Antibody design review: lysozyme inhibitor LprI family protein from Nostocales

Target, lysozyme inhibitor LprI family protein (possibly one domain of it): MNVCTQLSYQNADQKLNQVYQQLLPKLEKSRRQKLIFAQQAWIKFRDTSCEFEKSRYEQGSIVATVYLTCLEKTTKQRTQQLQEYLKPDP
Starting antibody, heavy then light variable domain, each numbered sequentially along its own chain: VH: EVQLVESGAEVKKPGSSVKVSCKASGGNFGDYAYSWVRQAPGQGLEWMGGIITYEGLTNYAQKFQGRVTITADRSTSTVYMELSGLRSEDTAVYYCARSGSAYSPGLIGLWGRGTLVTVSS VL: QSVLTQPPSASGTPGQRVTISCSGSSSNIGSYGVYWYQQLPGTAPKLLIYRSIIRPSGVPDRFSGSKSGTSASLAISGLRSEDEADYYCATWDDSLSAVVFGGGTKLTVL

Here is the predicted structure of the unmutated complex.
């Protein structure tokens, strides 16, 4: 198991949760449930996408590294998407 | 240190209701979703439902739909589970559990100590 | 009958490696990361593995998880007497809109 890769994902996950918590109270109530449902759908997207990435490999430590790297990248991408909603309009 | 403390053990008659409370310490109550999970004596774990506390949005396992109500009180950092129409097969330890996420109850990371509910005539 | 299938028991001697399987379907393990819980006798469950492979802080590195297709596995290397416990796998199931657990595996250390 790659301890550095696991920690990188955990840090990305913590950041996503922080951005989500900053965004949720700024939304009108009707939009909050839509964000919650979007996050739940995104969990499935992340997990299935990373199984797809991992499927290029059958075994060994590379499989865990590929999977964790994918979790980190998709999580950072989602964080960036949510951060755009915190920005004021131009 | 974050802890989940359920209310004390109860003995109930068939056909009655029970309401179990779960107090969350640590000050970040609204940042998490919560679940209720039960375990009958000598048996496995069974998810009953969960709540996204910030919105009060609930999801219940089909087996308990219509009998279970999960609520949250942010002012007291407490989650509640009420189960009605009790039967002897509802005798179980009831666990409060905290998700690692604010938007999905299914990512259970932290468990309470559990509380025994006994249904007997 | 559990949605996720685990062997009801497993055993090993100290120092050995044991594995515990968890079989599901495309609506659960095939779609979502898998969680593993350890339940010591008389205690509440404790998280061992999340997202199929990640150990939370404080869990020894002799515990490891893996997932392939619709199956997951928990491996315990360097088995110790304190590992004697019930082990449960869990994940979300889309068809049931619920968390589903395996039936549990009772691990005996001989």
């Amino acid at each position: 198991m790659n301890v550095c890769t696991q920690l990188s994902y955990q840090n990305a996950d913590q950041k996503l949760n922080q951005v989500y918590q900053q965004l949720l109270p700024k939304l009108e109530k009707s939009r909050r449930q839509k964000l919650i449902f979007a996050q739940q759908a995104w969990i499935k997207f992340r997990d299935t996408s990373c199984e797809f990435e991992k499927s290029r490999y059958e075994q060994g430590s590379i499989v865990a590294t590929v999977y964790l790297t994918c979790l980190e990248k998709t999580t950072k991408q989602r964080t960036q998407q949510l951060q755009e909603y915190l920005k004021p309009d131009p | 240190e974050v802890q989940l403390v359920e209310s004390g053990a109860e003995v109930k008659k068939p056909g009655s209701s029970v309401k179990v409370s779960c107090k969350a310490s640590g000050g970040n109550f609204g940042d998490y979703a919560y679940s209720w999970v039960r375990q009958a004596p000598g048996q496995g774990l069974e998810w009953m439902g969960g709540i996204i506390t910030y919105e009060g949005l609930t999801n219940y396992a089909q087996k308990f739909q219509g009998r279970v109500t999960i609520t949250a009180d942010r002012s007291t950092s407490t989650v509640y589970m009420e189960l009605s129409g009790l039967r002897s097969e509802d005798t179980a330890v009831y666990y409060c559990a905290r998700s690692g996420s604010a938007y999905s109850p299914g990512l259970i990371g932290l468990w309470g100590r559990g509380t025994l509910v006994t249904v007997s005539s | 009958q559990s949605v996720l299938t685990q062997p009801p028991s497993a055993s090993g001697t100290p120092g050995q490696r044991v594995t515990i399987s968890c079989s599901g379907s495309s609506s659960n393990i095939g779609s979502y990361g898998v969680y593993w819980y350890q339940q010591l006798p008389g205690t509440a469950p404790k998280l061992l593995i999340y997202r199929s492979i990640i150990r939370p802080s404080g869990v020894p590195d002799r515990f490891s998880g893996s997932k392939s297709g619709t199956s997951a596995s928990l491996a315990i290397s360097g088995l110790r007497s304190e590992d004697e416990a019930d082990y449960y796998c869990a994940t979300w199931d889309d068809s049931l809109s619920a968390v589903v657990f395996g039936g549990g595996t009772k691990l005996t250390v001989l």
Everything below, structures and outcomes alike, was computed by a model and not measured, so binding remains a prediction.

1. The first step made the replacement I54P in the second light-chain loop, with the starting design as the incumbent. Light I54 had rested against Q6, Y9 and L68 of the target, a partly greasy patch. Probably, I54P left the binder binding the target just as tightly, so the incumbent stayed unchanged. The proline kept its contact with target Y9 and L68 and gave up Q6, while heavy A102 gained a backbone hydrogen bond to target N17. A likely reason is that proline, also compact and nonpolar, still suited the greasy part of the patch.

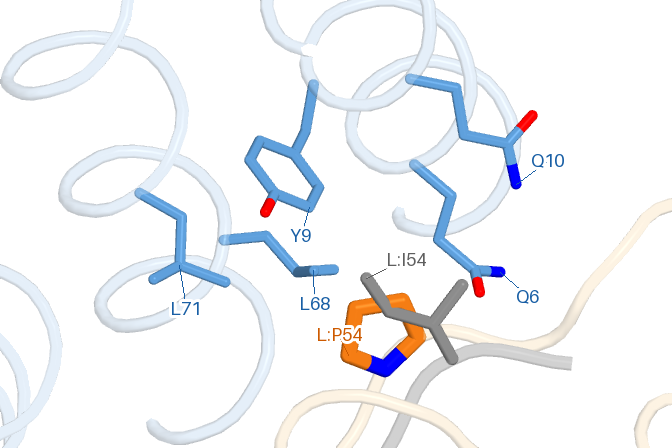
Close-up of light I54P, with the old side chain in gray, the new one in orange and target residues Q6, Y9, Q10, L68 and L71 in blue. Dashes in these pictures mark polar contacts in a single prediction; some don't hold up in repeat predictions, and the text doesn't count them.

2. The next step was light Y32H, in the first light-chain loop. The tyrosine had lain against target I43 and the carbon chain of K44. The Y32H variant bound the target much worse, probably, and the incumbent was kept. Histidine still touched target K44 but no longer reached I43. Two neighbors suffered as well: light G33 lost its backbone hydrogen bond to target D47, and light R51 lost its contact with R46. The smaller, more polar ring was probably a poorer partner for isoleucine.

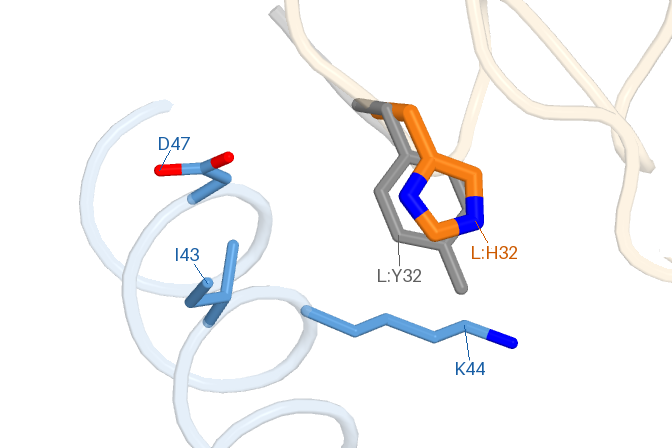
Close-up of light Y32H beside target residues I43, K44 and D47.

3. Light S31F came next, one position earlier in the same loop. The serine had sat at the margin of the interface, only grazing target K44, D47 and T48. Summary for S31F: a predicted setback, with the incumbent retained. The phenylalanine did settle against target T48, so a new contact formed without a predicted benefit. Perhaps a large greasy ring was poorly matched to a neighborhood of charged and polar side chains.

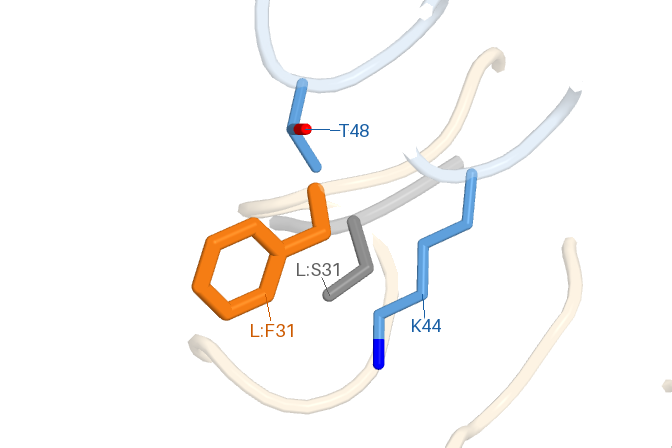
Close-up of light S31F beside target residues K44 and T48.

4. This step returned to light position 54 with I54Y. In the incumbent, the isoleucine there still touched target Q6, Y9 and L68. Entry type: variant. Change: light I54Y. Predicted verdict: strongly destabilizing for binding. The design was not carried forward. The tyrosine contacted target Q6 and Q10 and formed a hydrogen bond with Q10, but contact with Y9 and L68 disappeared. Heavy A102 again gained a backbone hydrogen bond to target N17. The bulkier, more polar side chain probably gave up greasy contact that one hydrogen bond did not repay.

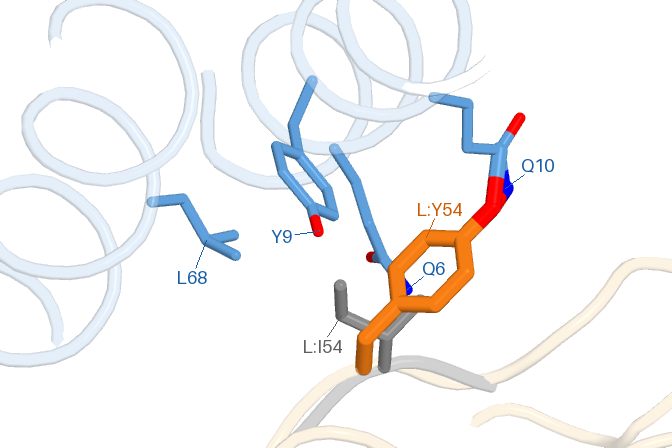
Close-up of light I54Y beside target residues Q6, Y9, Q10 and L68.

5. Attention moved to the third heavy-chain loop with Y103K. Heavy Y103 had been a central contact, lying against target Y20, Q39 and I43, while its backbone hydrogen-bonded to Q40. As a result of Y103K, affinity toward the target was lost by a wide margin, according to the prediction, and the incumbent remained. The model could not place the lysine reliably, so no new contacts can be described. The loss is nonetheless in keeping with exchanging an aromatic ring for a flexible charged chain beside target tyrosine and isoleucine.

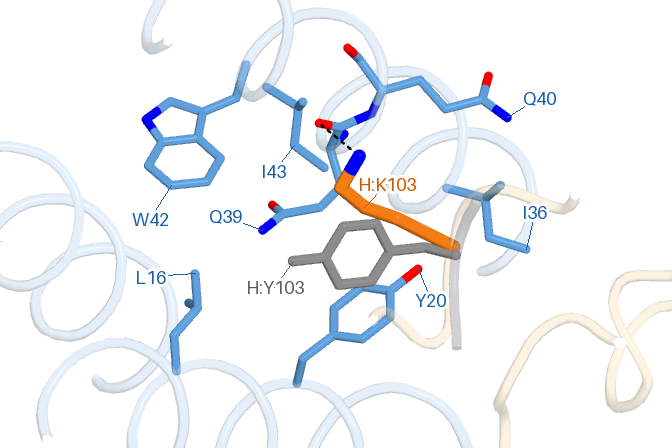
Close-up of heavy Y103K beside target residues L16, Y20, I36, Q39, Q40, W42 and I43.

6. The replacement here was light G33I, next to Y32. Glycine has no side chain to offer, but its backbone had hydrogen-bonded to target D47. Probably, G33I left the binder binding the target far less tightly, and the glycine was kept. The isoleucine lay against D47, the backbone hydrogen bond was gone, and light R51 lost its contact with target R46. The likely problem was bulk: a greasy side chain now pressed on a charged aspartate where the small glycine had fitted.

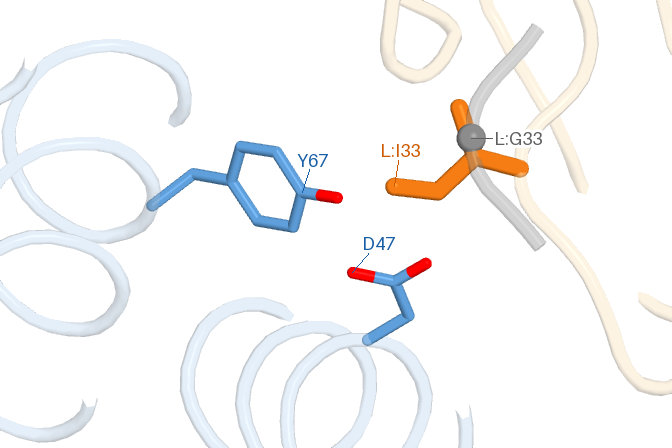
Close-up of light G33I beside target residues D47 and Y67.

7. Heavy L57A followed, in the second heavy-chain loop. The leucine had covered target F37, a greasy contact at the edge of the heavy-chain footprint. The L57A variant bound the target worse, probably, so the incumbent stood. Alanine kept no steady contact with the target. Heavy A102 picked up a backbone hydrogen bond to target N17 and contact with Q21, yet the prediction still fell. The simplest inference is that alanine was too short to cover the phenylalanine.

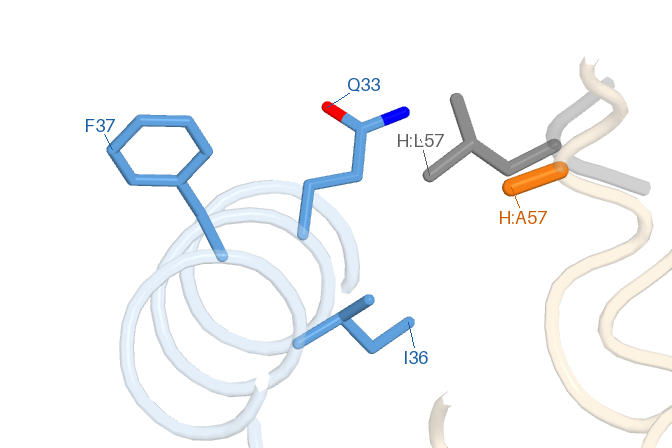
Close-up of heavy L57A beside target residues Q33, I36 and F37.

8. In the third light-chain loop, the step was D94I. Light D94 had formed a salt bridge with target K44, the same lysine that light Y32 touched. Summary for D94I: a large predicted setback, and the incumbent was unchanged. The isoleucine only brushed K44. Losing the negative charge opposite a lysine is the probable cause, since a greasy side chain cannot replace that attraction.

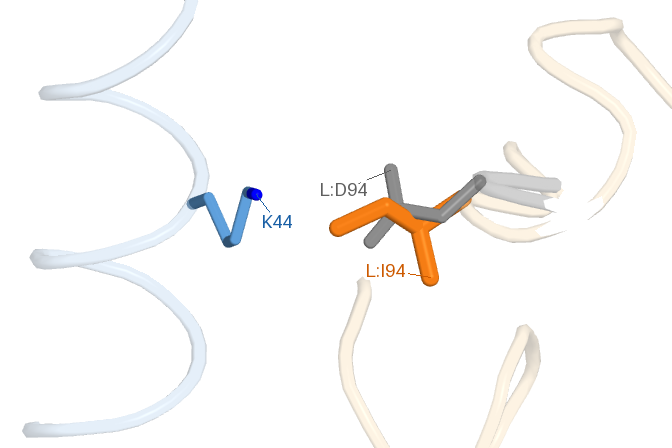
Close-up of light D94I beside target residue K44.

9. Heavy G100W was tried at the start of the third heavy-chain loop's contact region. The glycine had made only slight contact with target N17. Entry type: variant. Change: heavy G100W. Predicted verdict: destabilizing for binding. The incumbent carried on. Despite its size, the tryptophan found no lasting contact on the target. The contacts do not fully explain the drop, though a very bulky side chain may have been hard to accommodate there.

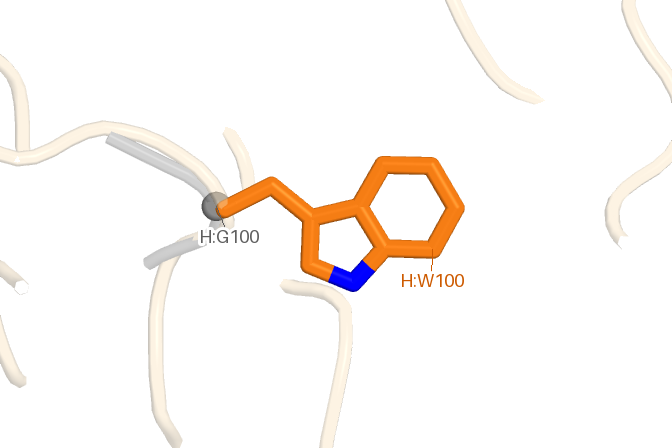
Close-up of heavy G100W, where no target residue is close enough to be drawn.

10. This step tested light S52N, between R51 and I53 in the second light-chain loop. The serine had no lasting contact with the target, although its neighbors on both sides did. As a result of S52N, affinity toward the target was gained, the model predicted, and the design carrying S52N became the new incumbent. The asparagine formed hydrogen bonds with target E51 and Y67. Its longer, polar side chain probably allowed it to reach and satisfy these polar partners.

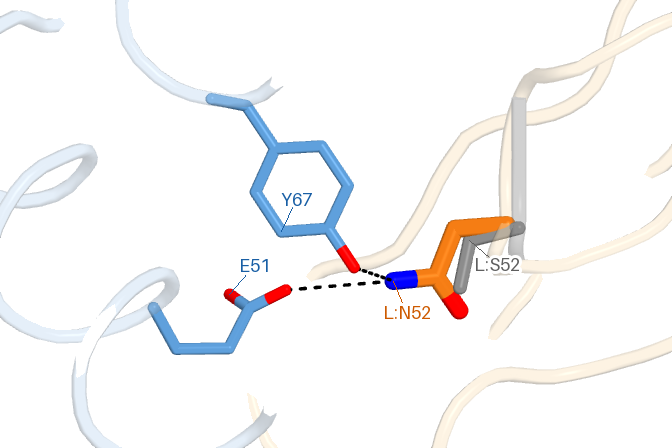
Close-up of light S52N beside target residues E51 and Y67.

11. Light Y32F revisited the first light-chain loop, now with S52N in place. As before, the tyrosine lay against target I43 and K44. Probably, Y32F left the binder binding the target far less tightly, and the incumbent was kept. Phenylalanine retained contact with K44 but not I43. Light R51 also lost its contact with target R46, and light K67 its backbone hydrogen bond to K54. Phenylalanine differs from tyrosine only in lacking the hydroxyl, which therefore seems to matter, though no contact recorded for it shows how.

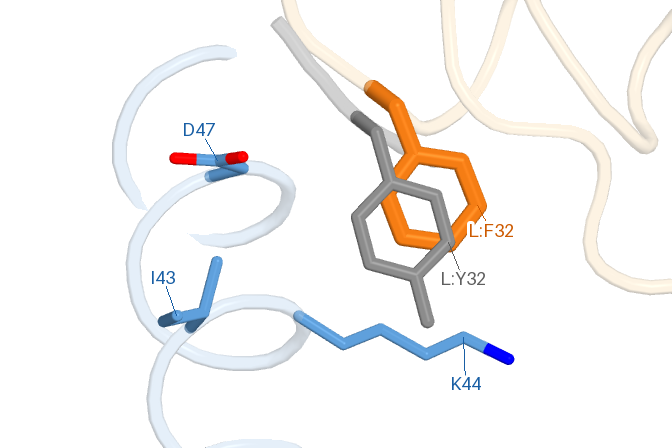
Close-up of light Y32F beside target residues I43, K44 and D47.

12. Heavy E55D shortened an acidic side chain in the second heavy-chain loop. Heavy E55 had formed a salt bridge with target R32 and also lain against R32 and I36. The E55D variant bound the target about equally, probably, so the incumbent did not change. The aspartate preserved the salt bridge with R32, touched K29 and I36, and added a hydrogen bond to Q33. Keeping the negative charge among basic target residues probably offset the shorter reach.

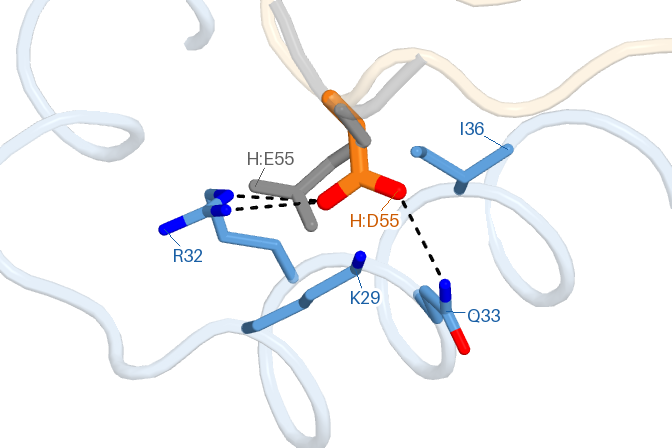
Close-up of heavy E55D beside target residues K29, R32, Q33 and I36.

13. At the same position, heavy E55Q was tried next. The glutamate it replaced still held its salt bridge with target R32 and its contact with I36. Summary for E55Q: a predicted setback, with the glutamate kept in the incumbent. The glutamine touched I36 but lost its hold on R32. Glutamine is close to glutamate in size but uncharged, so the missing negative charge is the likeliest explanation.

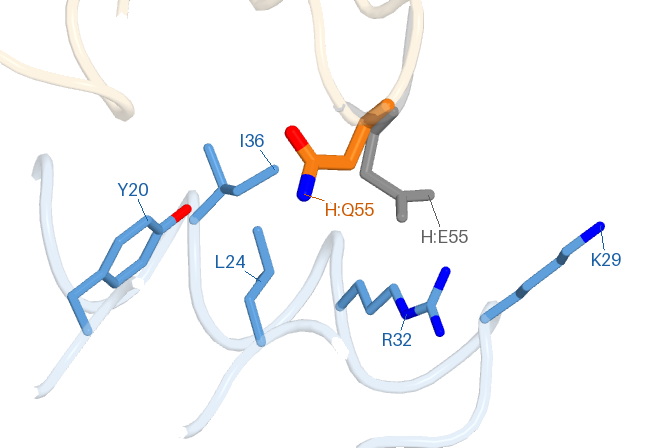
Close-up of heavy E55Q beside target residues Y20, L24, K29, R32 and I36.

14. Heavy G100S put a small polar side chain where tryptophan had been tested earlier. The glycine's only link to the target was its marginal contact with N17. Entry type: variant. Change: heavy G100S. Predicted verdict: neutral for binding. The incumbent was retained. Serine made the same marginal contact with N17. Its small size probably let it fit without disturbing the loop, and without adding anything either.

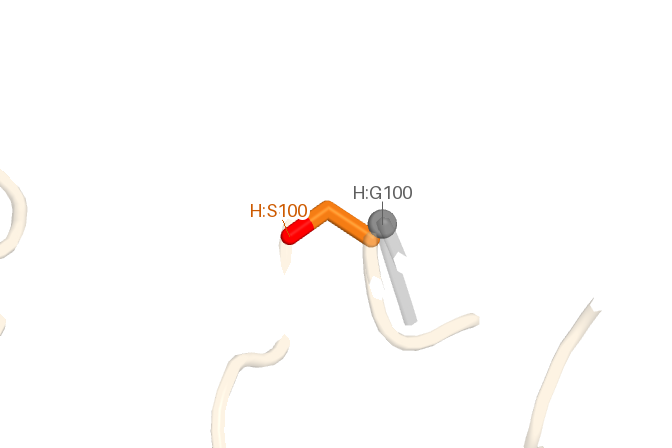
Close-up of heavy G100S, where no target residue is close enough to be drawn.

15. Further along that loop, the replacement was heavy P105H. The proline had no lasting contact with the target. As a result of P105H, affinity toward the target was gained, the model predicted, and the incumbent now carried light S52N and heavy P105H. The histidine lay against target Q40, and heavy Y103 gained a hydrogen bond to N17. In exchange, Y103 lost its backbone hydrogen bond to Q40, and heavy A102 lost contact with Y20. A polar ring beside glutamine is a plausible source of the gain, but the loop's other contacts shifted too.

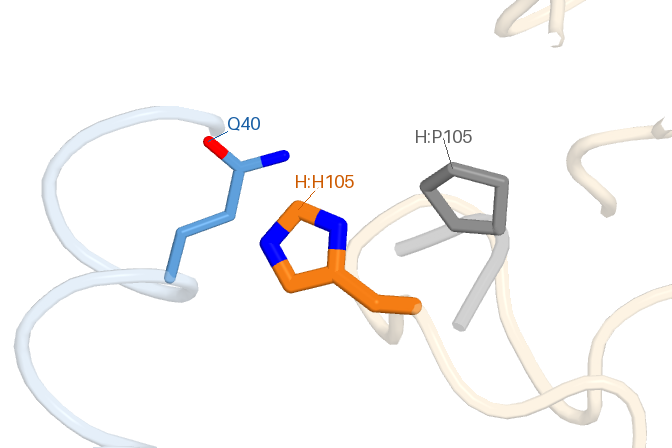
Close-up of heavy P105H beside target residue Q40.

16. Heavy E55D was repeated on this new background. Here the glutamate touched target R32 and I36, without a salt bridge in the model. Probably, E55D left the binder binding the target just as tightly, and the incumbent stayed. The aspartate formed a salt bridge with R32 but lost I36, while heavy L57 exchanged contact with Q33 for contact with I36. Again, either acid seemed to suit this basic spot.

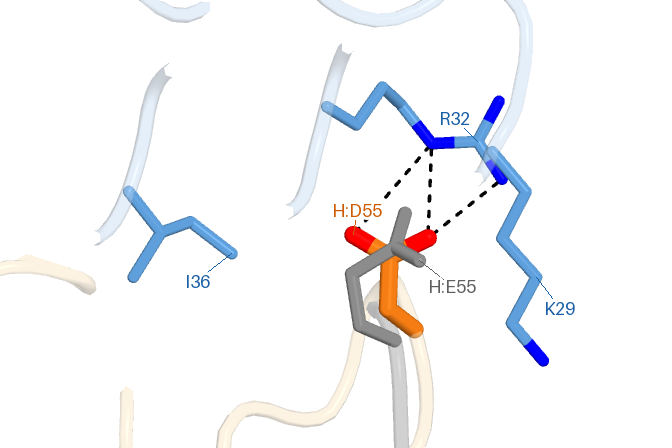
Close-up of heavy E55D on the later background, beside target residues K29, R32 and I36.

17. Heavy L107H came two positions after the new histidine. The leucine had no steady contact with the target. The L107H variant bound the target about equally, probably, and was not carried forward. The new histidine made no lasting contact either, but the loop rearranged: heavy A102 regained Y20, and Y103 hydrogen-bonded to Q39 and, through its backbone, to Q40. Meanwhile Y103 lost N17, and H105 lost Q40. These gains and losses may simply have balanced.

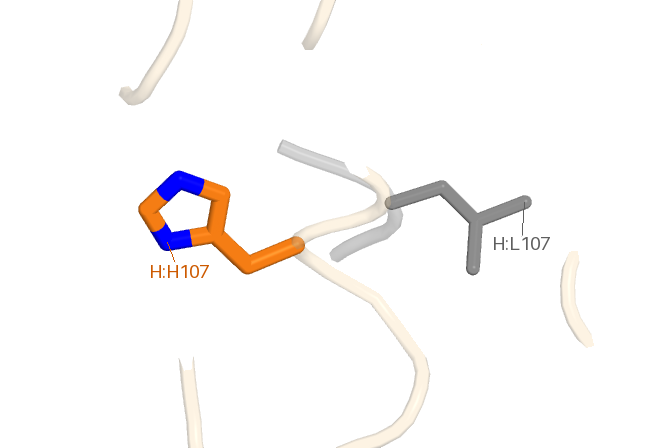
Close-up of heavy L107H, where no target residue is close enough to be drawn.

18. Light Y32T brought a third replacement to that position. The tyrosine was still lying against target I43 and K44. Summary for Y32T: a large predicted setback, leaving the incumbent in place. Threonine barely reached D47. Light G33 lost its backbone hydrogen bond to D47, light R51 its salt bridge with D13, and heavy H105 its contact with Q40, outweighing small gains around heavy L57, A102 and Y103. Threonine is probably too small to fill the space of an aromatic ring.

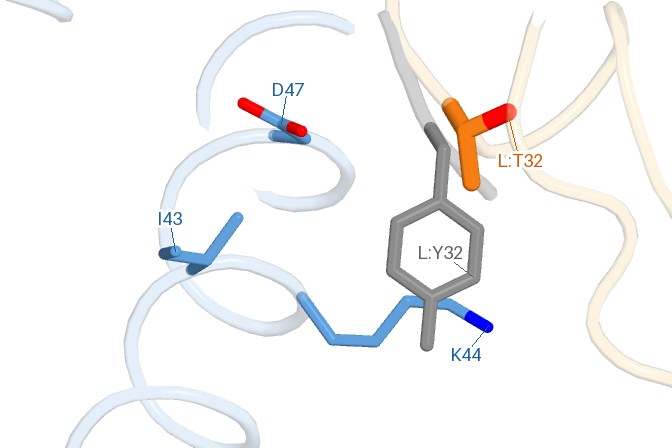
Close-up of light Y32T beside target residues I43, K44 and D47.

The best design overall was therefore the last incumbent, the starting antibody with light S52N and heavy P105H, predicted to bind far more strongly than the start: VH: EVQLVESGAEVKKPGSSVKVSCKASGGNFGDYAYSWVRQAPGQGLEWMGGIITYEGLTNYAQKFQGRVTITADRSTSTVYMELSGLRSEDTAVYYCARSGSAYSHGLIGLWGRGTLVTVSS VL: QSVLTQPPSASGTPGQRVTISCSGSSSNIGSYGVYWYQQLPGTAPKLLIYRNIIRPSGVPDRFSGSKSGTSASLAISGLRSEDEADYYCATWDDSLSAVVFGGGTKLTVL

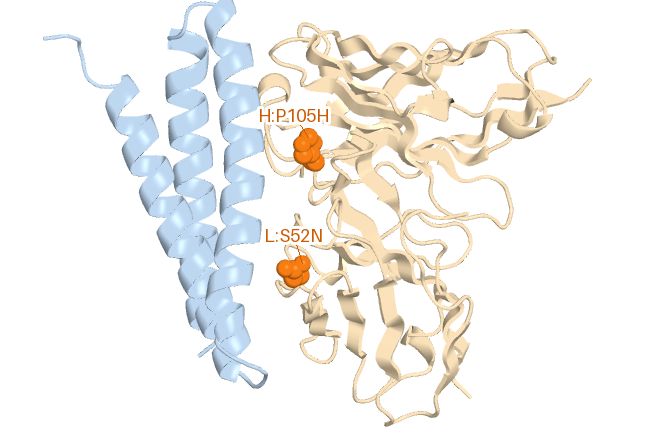
The whole final complex, with the target in pale blue, the binder in pale orange and the side chains that differ from the start as orange spheres.

For this helical, highly charged target face, the predictions favor keeping a few positions nearly fixed. Light Y32 is the clearest: histidine, phenylalanine and threonine all fell far behind, so both the ring and its hydroxyl appear to count against target I43 and K44. Heavy Y103 also looks central, beside Y20, Q39 and I43, though only lysine was tried there. Light G33 seems to need to stay small near D47.

Charge should answer charge. An acid at light 94 is favored opposite target K44, and an acid at heavy 55 near R32, where aspartate did as well as glutamate but glutamine did not. Greasy contacts want matching side chains: heavy L57 over F37, and a compact nonpolar residue at light 54 against Y9 and L68, where proline was tolerated and tyrosine was not.

Both gains came from polar side chains placed where the old residue had no lasting contact: asparagine at light 52, facing E51 and Y67, and histidine at heavy 105, facing Q40. The first has the simpler explanation, because the second came with wider changes in its loop.

The predictions advise against large aromatic side chains at light 31 and heavy 100, even though serine was harmless at the latter. They also caution against judging a replacement by its new contacts alone, since light S31F and I54Y both made some and still lost ground.